The starting design is a nanobody of 117 residues, and the modelling finds no definite way for it to sit on its target, the bacterial small ribosomal subunit protein uS5.

Target sequence: MSAINPSELDLQEETVIKINRTAKVTSRGKRFRFSALVAIGDAKGHIGIGLGKSNEVISAIQKGKDIARRNIVKIPVINGTVPHKIIGKHGASRVIIKPASPGTGIIAGGGVRAVMEQVGIHNVLTKRYGSKNSSNMVFATLNGLLNLKDAVAIANKRGIRIGEVFS

Starting nanobody: QVQLAESGGGLVQPGGSLRLSCSASGGKSRIYAMGWYRQAPGKQRELVASIAMVGEPPTNYADSVKGRFTISRDNVEKRVYLEMNNLKPEDTAVYYCNALASSGNYWGQGTQVTVSS

Predicted complex (target, then binder):
């Protein structure tokens, strides 16, 4: 995917999915580090994910936001859903993502739901496996979405109409 | 545009307590985090405490205030509090509210805290 200029998109208000605090032991005692997991998208197929880290919460959020904006990708969303089933993986986490008909809604937990909302997927079935770590689940979701094939490409490969891809 | 209003500063004796309050108003931006910074004369502005306004609220404190200061939030009112206990002369400074919002990074006008006998 070629780089996408975020200033050319009508980006929504971002979602801060999770903020975590971790402790690091140094020679001078215990120090806290923060991470902020941020999703941003335009609800029209563009999504960016950023994990910012800092010794201050406010800085971690800003870094996550900046990273997400710099890493926006386009996802082949069609009719408010995904064109086919896919499994996304990251670390010990897996997310199954399946198309769903209009009216189903987003069947997803926490961070996965935030990704779907930001990218503009309104109907989708998901199931999480493995580590429940929010960061891993979100990146597993993104990795799955990145491997989706265009509905036109699927229809051409199978010799069927685009509408039938979703049945 | 977010506007921040601080209150609760004043003059107290060493060992005393104060409670600072900061409210965010204006605009429709989502507030992701709020915090308190302070600046003593001739010194750089430094973080005192911060709290996330989303999810489980991790907090962060400067080493010099740990155990004495407590930050808390009211997400409904978009407000944060700083309870300052066992105040020391070294805590004397102008205390600034800070908010990180979707539309930018915002600062209050500051409230003076003076710890003196």
């Amino acid at each position: 995917m070629s780089a996408i200029n975020p200033s050319e998109l009508d980006l929504q208000e971002e979602t801060v999915i999770k903020i975590n605090r971790t402790a690091k032991v140094t020679s001078r005692g215990k120090r806290f580090r923060f991470s902020a997991l941020v999703a941003i998208g335009d609800a029209k197929g563009h999504i960016g994910i950023g994990l910012g880290k800092s010794n201050e919460v406010i800085s971690a959020i800003q870094k996550g936001k900046d990273i997400a904006r710099r890493n926006i990708v386009k996802i082949p969303v069609i009719n408010g859903t995904v064109p086919h089933k896919i499994i996304g993986k990251h670390g010990a986490s897996r997310v199954i993502i399946k198309p769903a008909s209009p009216g189903t809604g987003i069947i997803a937990g926490g961070g996965v739901r935030a990704v779907m909302e930001q990218v503009g997927i309104h109907n989708v079935l998901t199931k999480r496996y493995g580590s429940k770590n929010s960061s891993n689940m979100v990146f597993a979701t993104l990795n799955g979405l990145l491997n989706l094939k265009d509905a036109v490409a699927i229809a051409n490969k199978r010799g069927i109409r685009i509408g039938e891809v979703f049945s | 545009q977010v506007q921040l209003a601080e209150s609760g500063g004043g003059l107290v004796q060493p060992g005393g307590s104060l409670r600072l309050s900061c409210s965010a108003s204006g605009g429709k931006s989502r507030i992701y985090a709020m915090g308190w910074y302070r600046q003593a004369p001739g010194k750089q502005r430094e973080l005192v405490a911060s709290i996330a306004m989303v999810g489980e609220p991790p907090t962060n404190y400067a080493d010099s205030v740990k155990g004495r200061f407590t930050i808390s939030r009211d997400n409904v009112e978009k407000r944060v509090y700083l309870e300052m206990n066992n105040l020391k002369p070294e805590d004397t400074a102008v205390y600034y509210c800070n908010a990180l919002a979707s539309s930018g990074n915002y600062w209050g006008q500051g409230t003076q805290v003076t710890v003196s006998s």

Every structure and every effect on binding here comes from computation rather than measurement. Residues are numbered sequentially along each chain, not by an antibody scheme. Each round makes its edits in the binder, working from the best design so far, the baseline.

Is the variant with isoleucine in place of Pro58 and histidine in place of Ser102 a poorer binder than the starting design?

Result: No, it is predicted to bind better, and it becomes the baseline. A definite pose appears. The binder's Ile58, in CDR2, rests against target Ile19 and Phe34, a natural hydrophobic match. His102, in CDR3, lies against target Glu13 and Glu14, hydrogen-bonds to Glu14, and reaches target Lys65 with a backbone hydrogen bond. Either edit could be responsible.

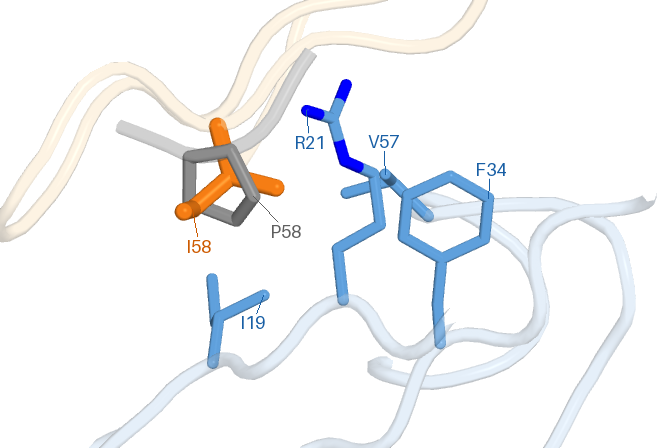
Isoleucine in place of Pro58, with the old side chain gray, the new one orange, and target Ile19, Arg21, Phe34 and Val57 blue. Each close-up shows one of several predicted models, with close polar atoms joined by dashes; the text counts only contacts that most of the models share.

True or false: asparagine in place of Ser50, with lysine in place of Ala52, changes binding very little?

Result: False; predicted binding deteriorates sharply, and no reliable pose remains. In the baseline's CDR2, Ser50 touches target Ile58, while Ala52 grazes target Ile19 and Val57. A long, charged lysine may fit badly beside those hydrophobic groups, though the asparagine could also contribute.

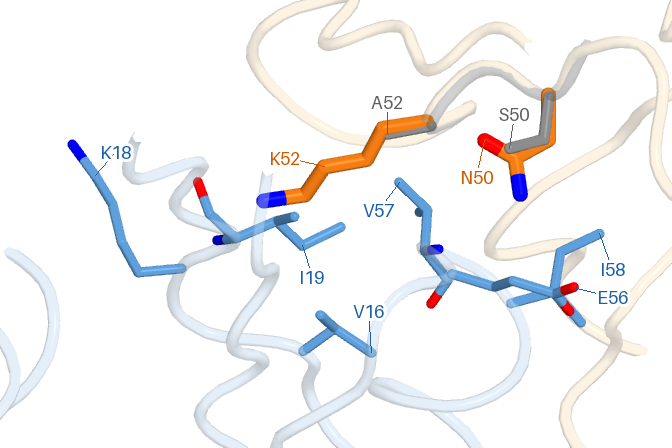
Asparagine in place of Ser50 and lysine in place of Ala52, overlaid on the earlier pose near target Ile19, Val57 and Ile58.

With lysine in place of Tyr32 and leucine in place of Asn98, does the design retain, exceed or fall short of the baseline's binding?

Result: It exceeds it by a wide predicted margin, and both edits are kept. In CDR1, Lys32 preserves the tyrosine's packing against target Glu14, Val16 and Ile61 and forms a salt bridge to target Glu13, which binder Arg30 gives up. In CDR3, Leu98 settles against target Ile58, which the asparagine scarcely reached, and binder Asn105 gains a hydrogen bond to target Gln62. Charge pairing and hydrophobic burial may both help.

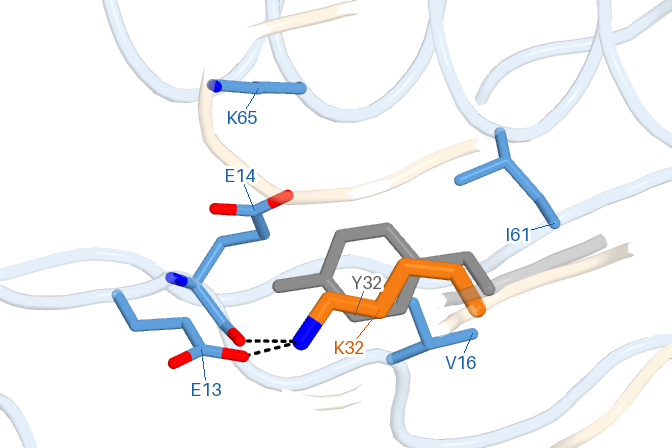
Lysine in place of Tyr32, among target Glu13, Glu14, Val16, Ile61 and Lys65.

Should tyrosine in place of Lys32, with serine in place of His102, be considered a gain-of-binding variant?

Result: No, it loses heavily in computed binding. Restoring these two starting residues leaves no dependable pose, even with the binder's Ile58 and Leu98 present. Lys32 and His102 both met target Glu13, so the hold on that acidic loop probably helps to position the nanobody.

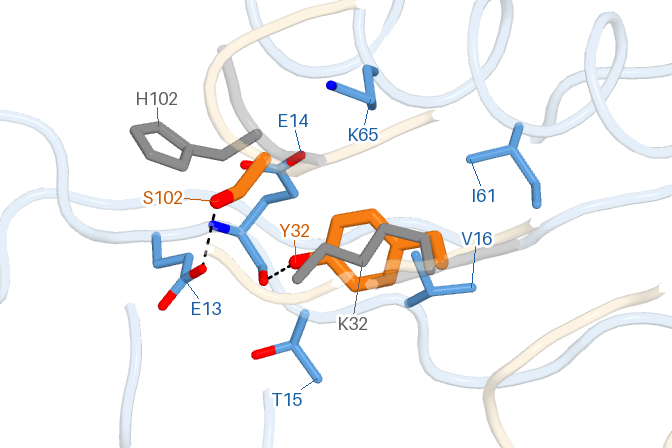
Tyrosine in place of Lys32 and serine in place of His102, with target Glu13, Glu14, Val16 and Lys65.

If the binder carried leucine in place of Ala52 and isoleucine in place of Asn105, would its binding get stronger?

Result: No, it is expected to weaken greatly. Leu52 makes fuller contact with target Ile19 and Val57 than alanine did, but binder Lys32 loses its packing against target Val16 and Ile61, and binder Val54 also leaves Val16. In CDR3, Ile105 cannot make the asparagine's hydrogen bond to target Gln62. Added bulk at one spot may be lifting its neighbours away.

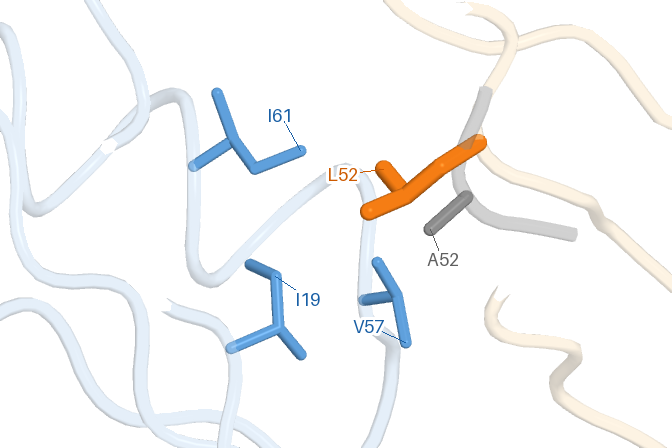
Leucine in place of Ala52, beside target Ile19, Val57 and Ile61.

Is the variant with alanine in place of Ser29 and tyrosine in place of Leu98 a poorer binder than the baseline?

Result: Yes, a poorer one in the prediction. Position 29, in CDR1, only brushes target Glu13 either way. Tyr98 still meets target Ile58, but binder Ala33 and Leu100 lose that residue, and binder Asn105 loses its bond to target Gln62. The ring may be too large for a surface that several side chains share.

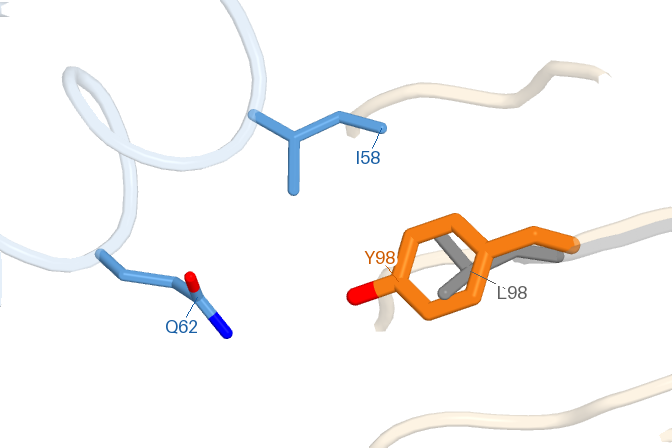
Tyrosine in place of Leu98, near target Ile58 and Gln62.

True or false: arginine in place of Ser29, with alanine in place of Val54, makes little difference to binding?

Result: False; modelled binding falls steeply. Despite its positive charge, Arg29 engages target Glu13 no more than serine did. In CDR2, Val54 rested on target Val16, whereas the shorter alanine finds no lasting contact. Losing that hydrophobic pairing is a plausible cause, although it is not tested alone.

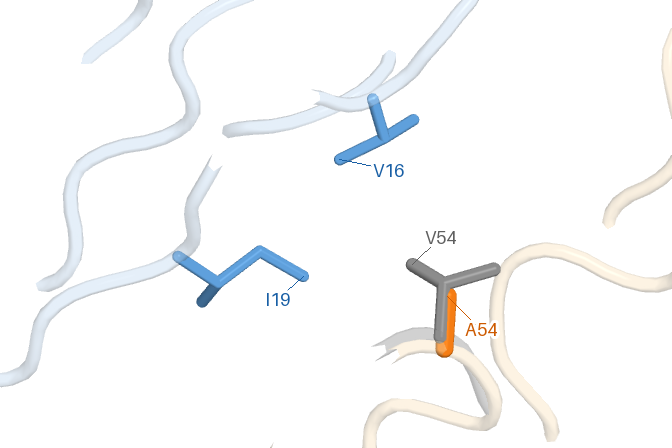
Alanine in place of Val54, with target Val16 and Ile19.

With serine in place of Ile58 and alanine in place of Leu100, does the binder retain, exceed or fall short of the baseline's binding?

Result: It is predicted to fall far short, with no settled pose. The binder's Ile58 covered target Ile19 and Phe34, and its Leu100, in CDR3, covered Ile58, Ile61 and Gln62 on the target's helix. Shrinking both probably strips too much nonpolar surface from the interface.

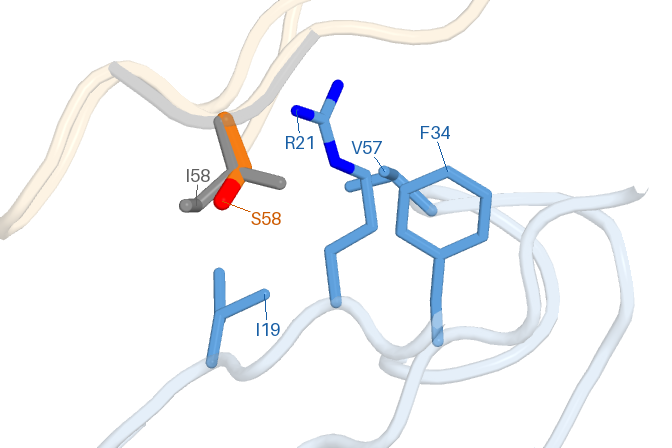
Serine in place of binder Ile58, overlaid on the earlier pose near target Ile19, Arg21, Phe34 and Val57.

Does lysine in place of Ser29, with asparagine in place of His102, count as a gain-of-binding variant?

Result: No, the computed loss is large. Lys29 hardly reaches target Glu13. Asn102 keeps the histidine's contacts with target Glu13 and Lys65 and adds a hydrogen bond to Glu13. Binder Arg30 trades its backbone bond to that glutamate for a salt bridge, and binder Ala33 slips off target Ile58. These modest shifts do not explain so large a drop.

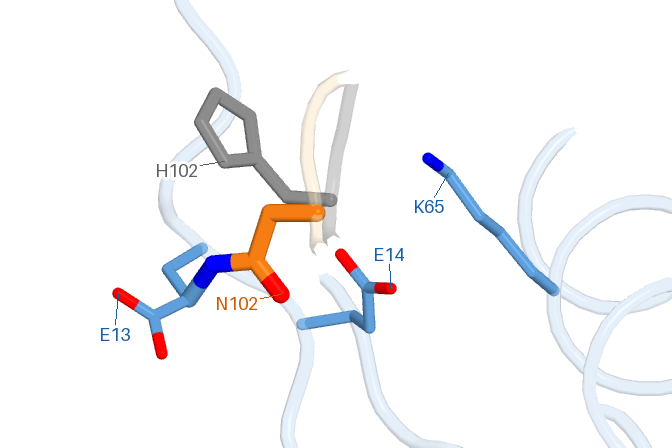
Asparagine in place of His102, beside target Glu13, Glu14 and Lys65.

If the binder carried glutamine in place of both Lys32 and Ser50, would its binding get stronger?

Result: Yes, it is predicted to strengthen, and this becomes the baseline. Gln32 gives up the salt bridge to target Glu13 but hydrogen-bonds to target Glu14 and Lys65, as suits an amide that can both donate and accept. It still lies against target Val16 and Ile61. Gln50 keeps the serine's contact with target Ile58 and extends to target Val57, packing against it and bonding to its backbone. Meanwhile, the backbone bond to target Lys65 passes from binder His102 to Ala101. The two glutamines' contributions cannot be separated.

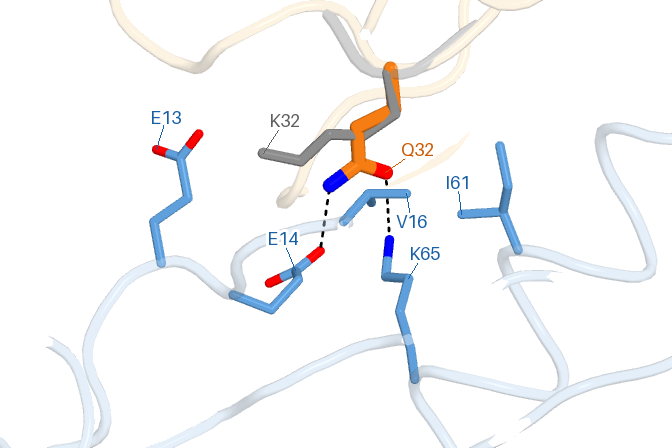
Glutamine in place of Lys32, among target Glu13, Glu14, Val16, Ile61 and Lys65.

Is the variant with tyrosine in place of Gln32 and serine in place of His102 a poorer binder than the baseline?

Result: Yes, much poorer as modelled. Tyr32 still covers target Val16 and Ile61, but exchanges the glutamine's bonds to target Glu14 and Lys65 for one to the Glu14 backbone. Ser102 bonds to target Glu13 and Lys65 while letting go of Glu14. This pair of starting residues again fares badly, here perhaps because neither hydrogen-bonds to the Glu14 side chain.

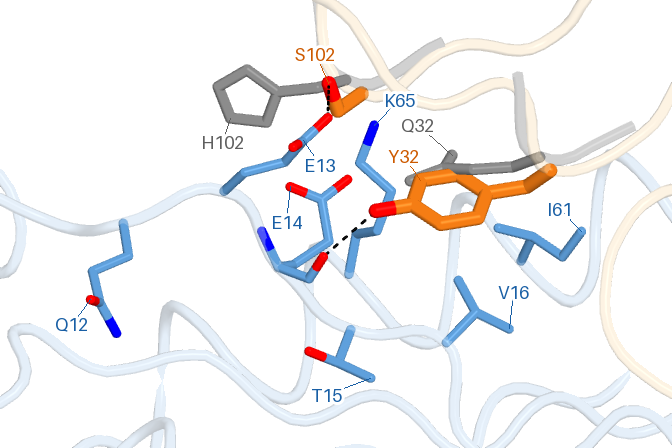
Tyrosine in place of Gln32 and serine in place of His102, with target Glu13, Glu14, Val16, Ile61 and Lys65.

True or false: giving the binder tyrosine in place of Ile58 and methionine in place of Leu98 changes binding very little?

Result: True, by the prediction, so the baseline stands. Tyr58 keeps target Ile19 and Phe34 and spreads onto Asn20 and Arg21, while the flexible Met98 meets target Ile58 as leucine did. Binder Asn60 gains a bond to the backbone of target Val57, but binder Gln50 stops packing there and binder Thr59 loses its bond to target Arg21. Gains and losses may cancel.

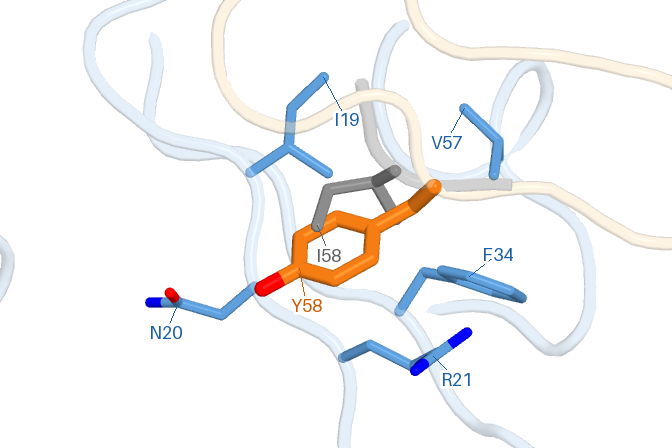
Tyrosine in place of binder Ile58, near target Ile19, Asn20, Arg21 and Phe34.

With aspartate in place of Ser29 and arginine in place of His102, does the design retain, exceed or fall short of the baseline's binding?

Result: Its computed binding falls far short. Asp29 only skims target Glu13, though it brings a like charge nearby. Arg102 still lies against target Glu13 and Glu14, but bonds to the backbone of target Leu11 instead of to Glu14. Positive charge alone seems an inadequate substitute for histidine's fit.

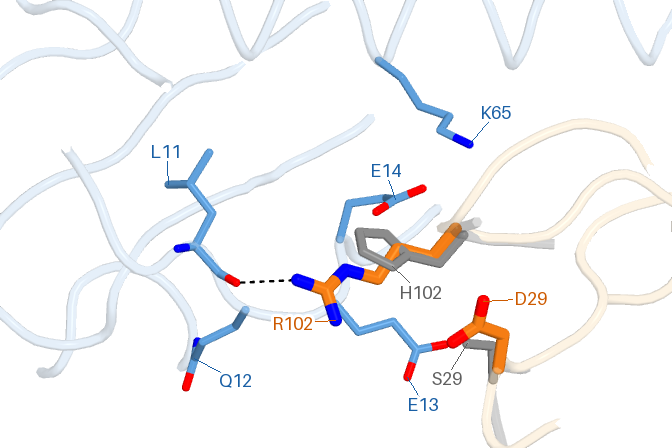
Arginine in place of His102 and aspartate in place of Ser29, with target Leu11, Glu13 and Glu14.

Should isoleucine in place of Gln50, with glutamine in place of Ala101, be considered a gain-of-binding variant?

Result: No, predicted binding drops severely and the pose becomes uncertain. Isoleucine's side chain cannot replace the bond from Gln50 to the backbone of target Val57. Ala101, in CDR3, held target Lys65 through its own backbone, and a larger side chain might disturb that close approach.

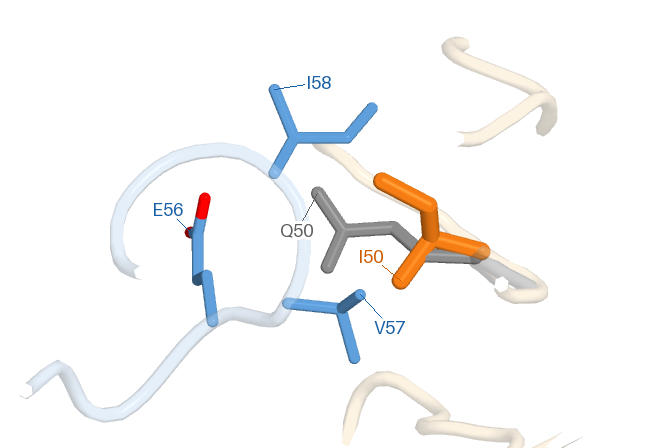
Isoleucine in place of Gln50, overlaid on the earlier pose near target Glu56, Val57 and Ile58.

If the binder carried lysine in place of Arg30 and leucine in place of Val54, would its binding get stronger?

Result: No, it is expected to stay about the same, and neither edit is kept. Position 30, in CDR1, bonds to target Glu13 through its backbone, which lysine supplies equally well. Leu54 covers target Val16 as valine did. Both conservative edits preserve the existing chemistry.

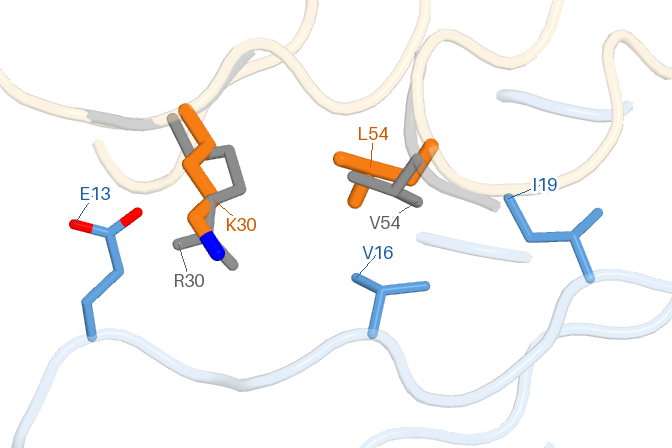
Leucine in place of Val54 and lysine in place of Arg30, with target Glu13, Val16 and Ile19.

Is a nanobody with histidine in place of Ser29 and tryptophan in place of Ile58 a poorer binder than the baseline?

Result: No, it is modelled as roughly equivalent, and the baseline stays. His29 turns a glancing contact with target Glu13 into packing and a hydrogen bond. Trp58 keeps target Ile19 and Phe34, adds Asn20 and Arg21, and bonds to the Ile19 backbone. As in the tyrosine round, however, binder Thr59 loses its bond to target Arg21 and binder Gln50 its packing against target Val57. New contacts need not add up to an improvement.

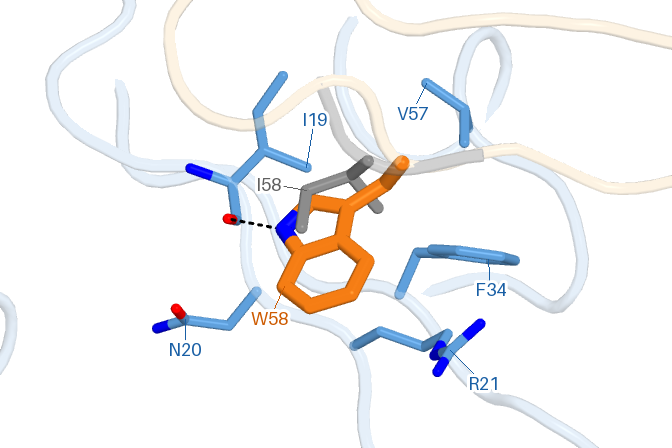
Tryptophan in place of binder Ile58, near target Ile19, Asn20, Arg21 and Phe34.

The best design overall comes from the tenth round. It has glutamine in place of Tyr32 and Ser50, isoleucine in place of Pro58, leucine in place of Asn98 and histidine in place of Ser102. Its modelled pose is well defined, and it is predicted to bind far better than the start.

Final sequence: QVQLAESGGGLVQPGGSLRLSCSASGGKSRIQAMGWYRQAPGKQRELVAQIAMVGEPITNYADSVKGRFTISRDNVEKRVYLEMNNLKPEDTAVYYCLALAHSGNYWGQGTQVTVSS

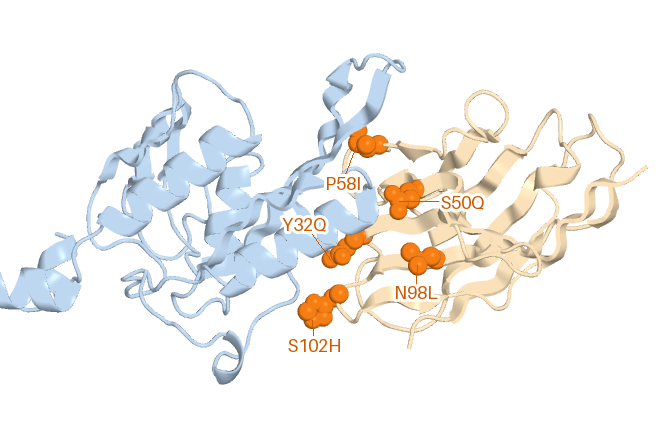
The final complex, with the target pale blue, the binder pale orange, and side chains that differ from the start as orange spheres.

What, then, does this target want from a binder? Because the edits came in pairs, preferences at single positions are inferences. The predictions favor hydrophobic cover in three places: binder Leu98, Leu100 and Ala33 around target Ile58, binder position 58 over target Ile19 and Phe34, and valine or leucine at binder position 54 over target Val16. In the binder, isoleucine suffices at 58, where aromatic rings are tolerated, and methionine appears acceptable at 98.

Around that cover, the predictions favor well-placed hydrogen bonds: glutamine at binder position 32 for target Glu14 and Lys65, histidine at 102 for target Glu14, and glutamine at 50 for the backbone of target Val57. The binder's framework adds support, with Leu47 against target Glu56, Asn60 against target Phe34, and Asp63 in a salt bridge with target Arg31.

The predictions argue against shrinking the binder's hydrophobic side chains at 54, 58 and 100, enlarging Ala52 or Ala101, putting tyrosine at 98 or isoleucine at 50 or 105, and replacing His102. They also give no reason to add positive charge at binder positions 29 or 102 simply because the target's loop is acidic.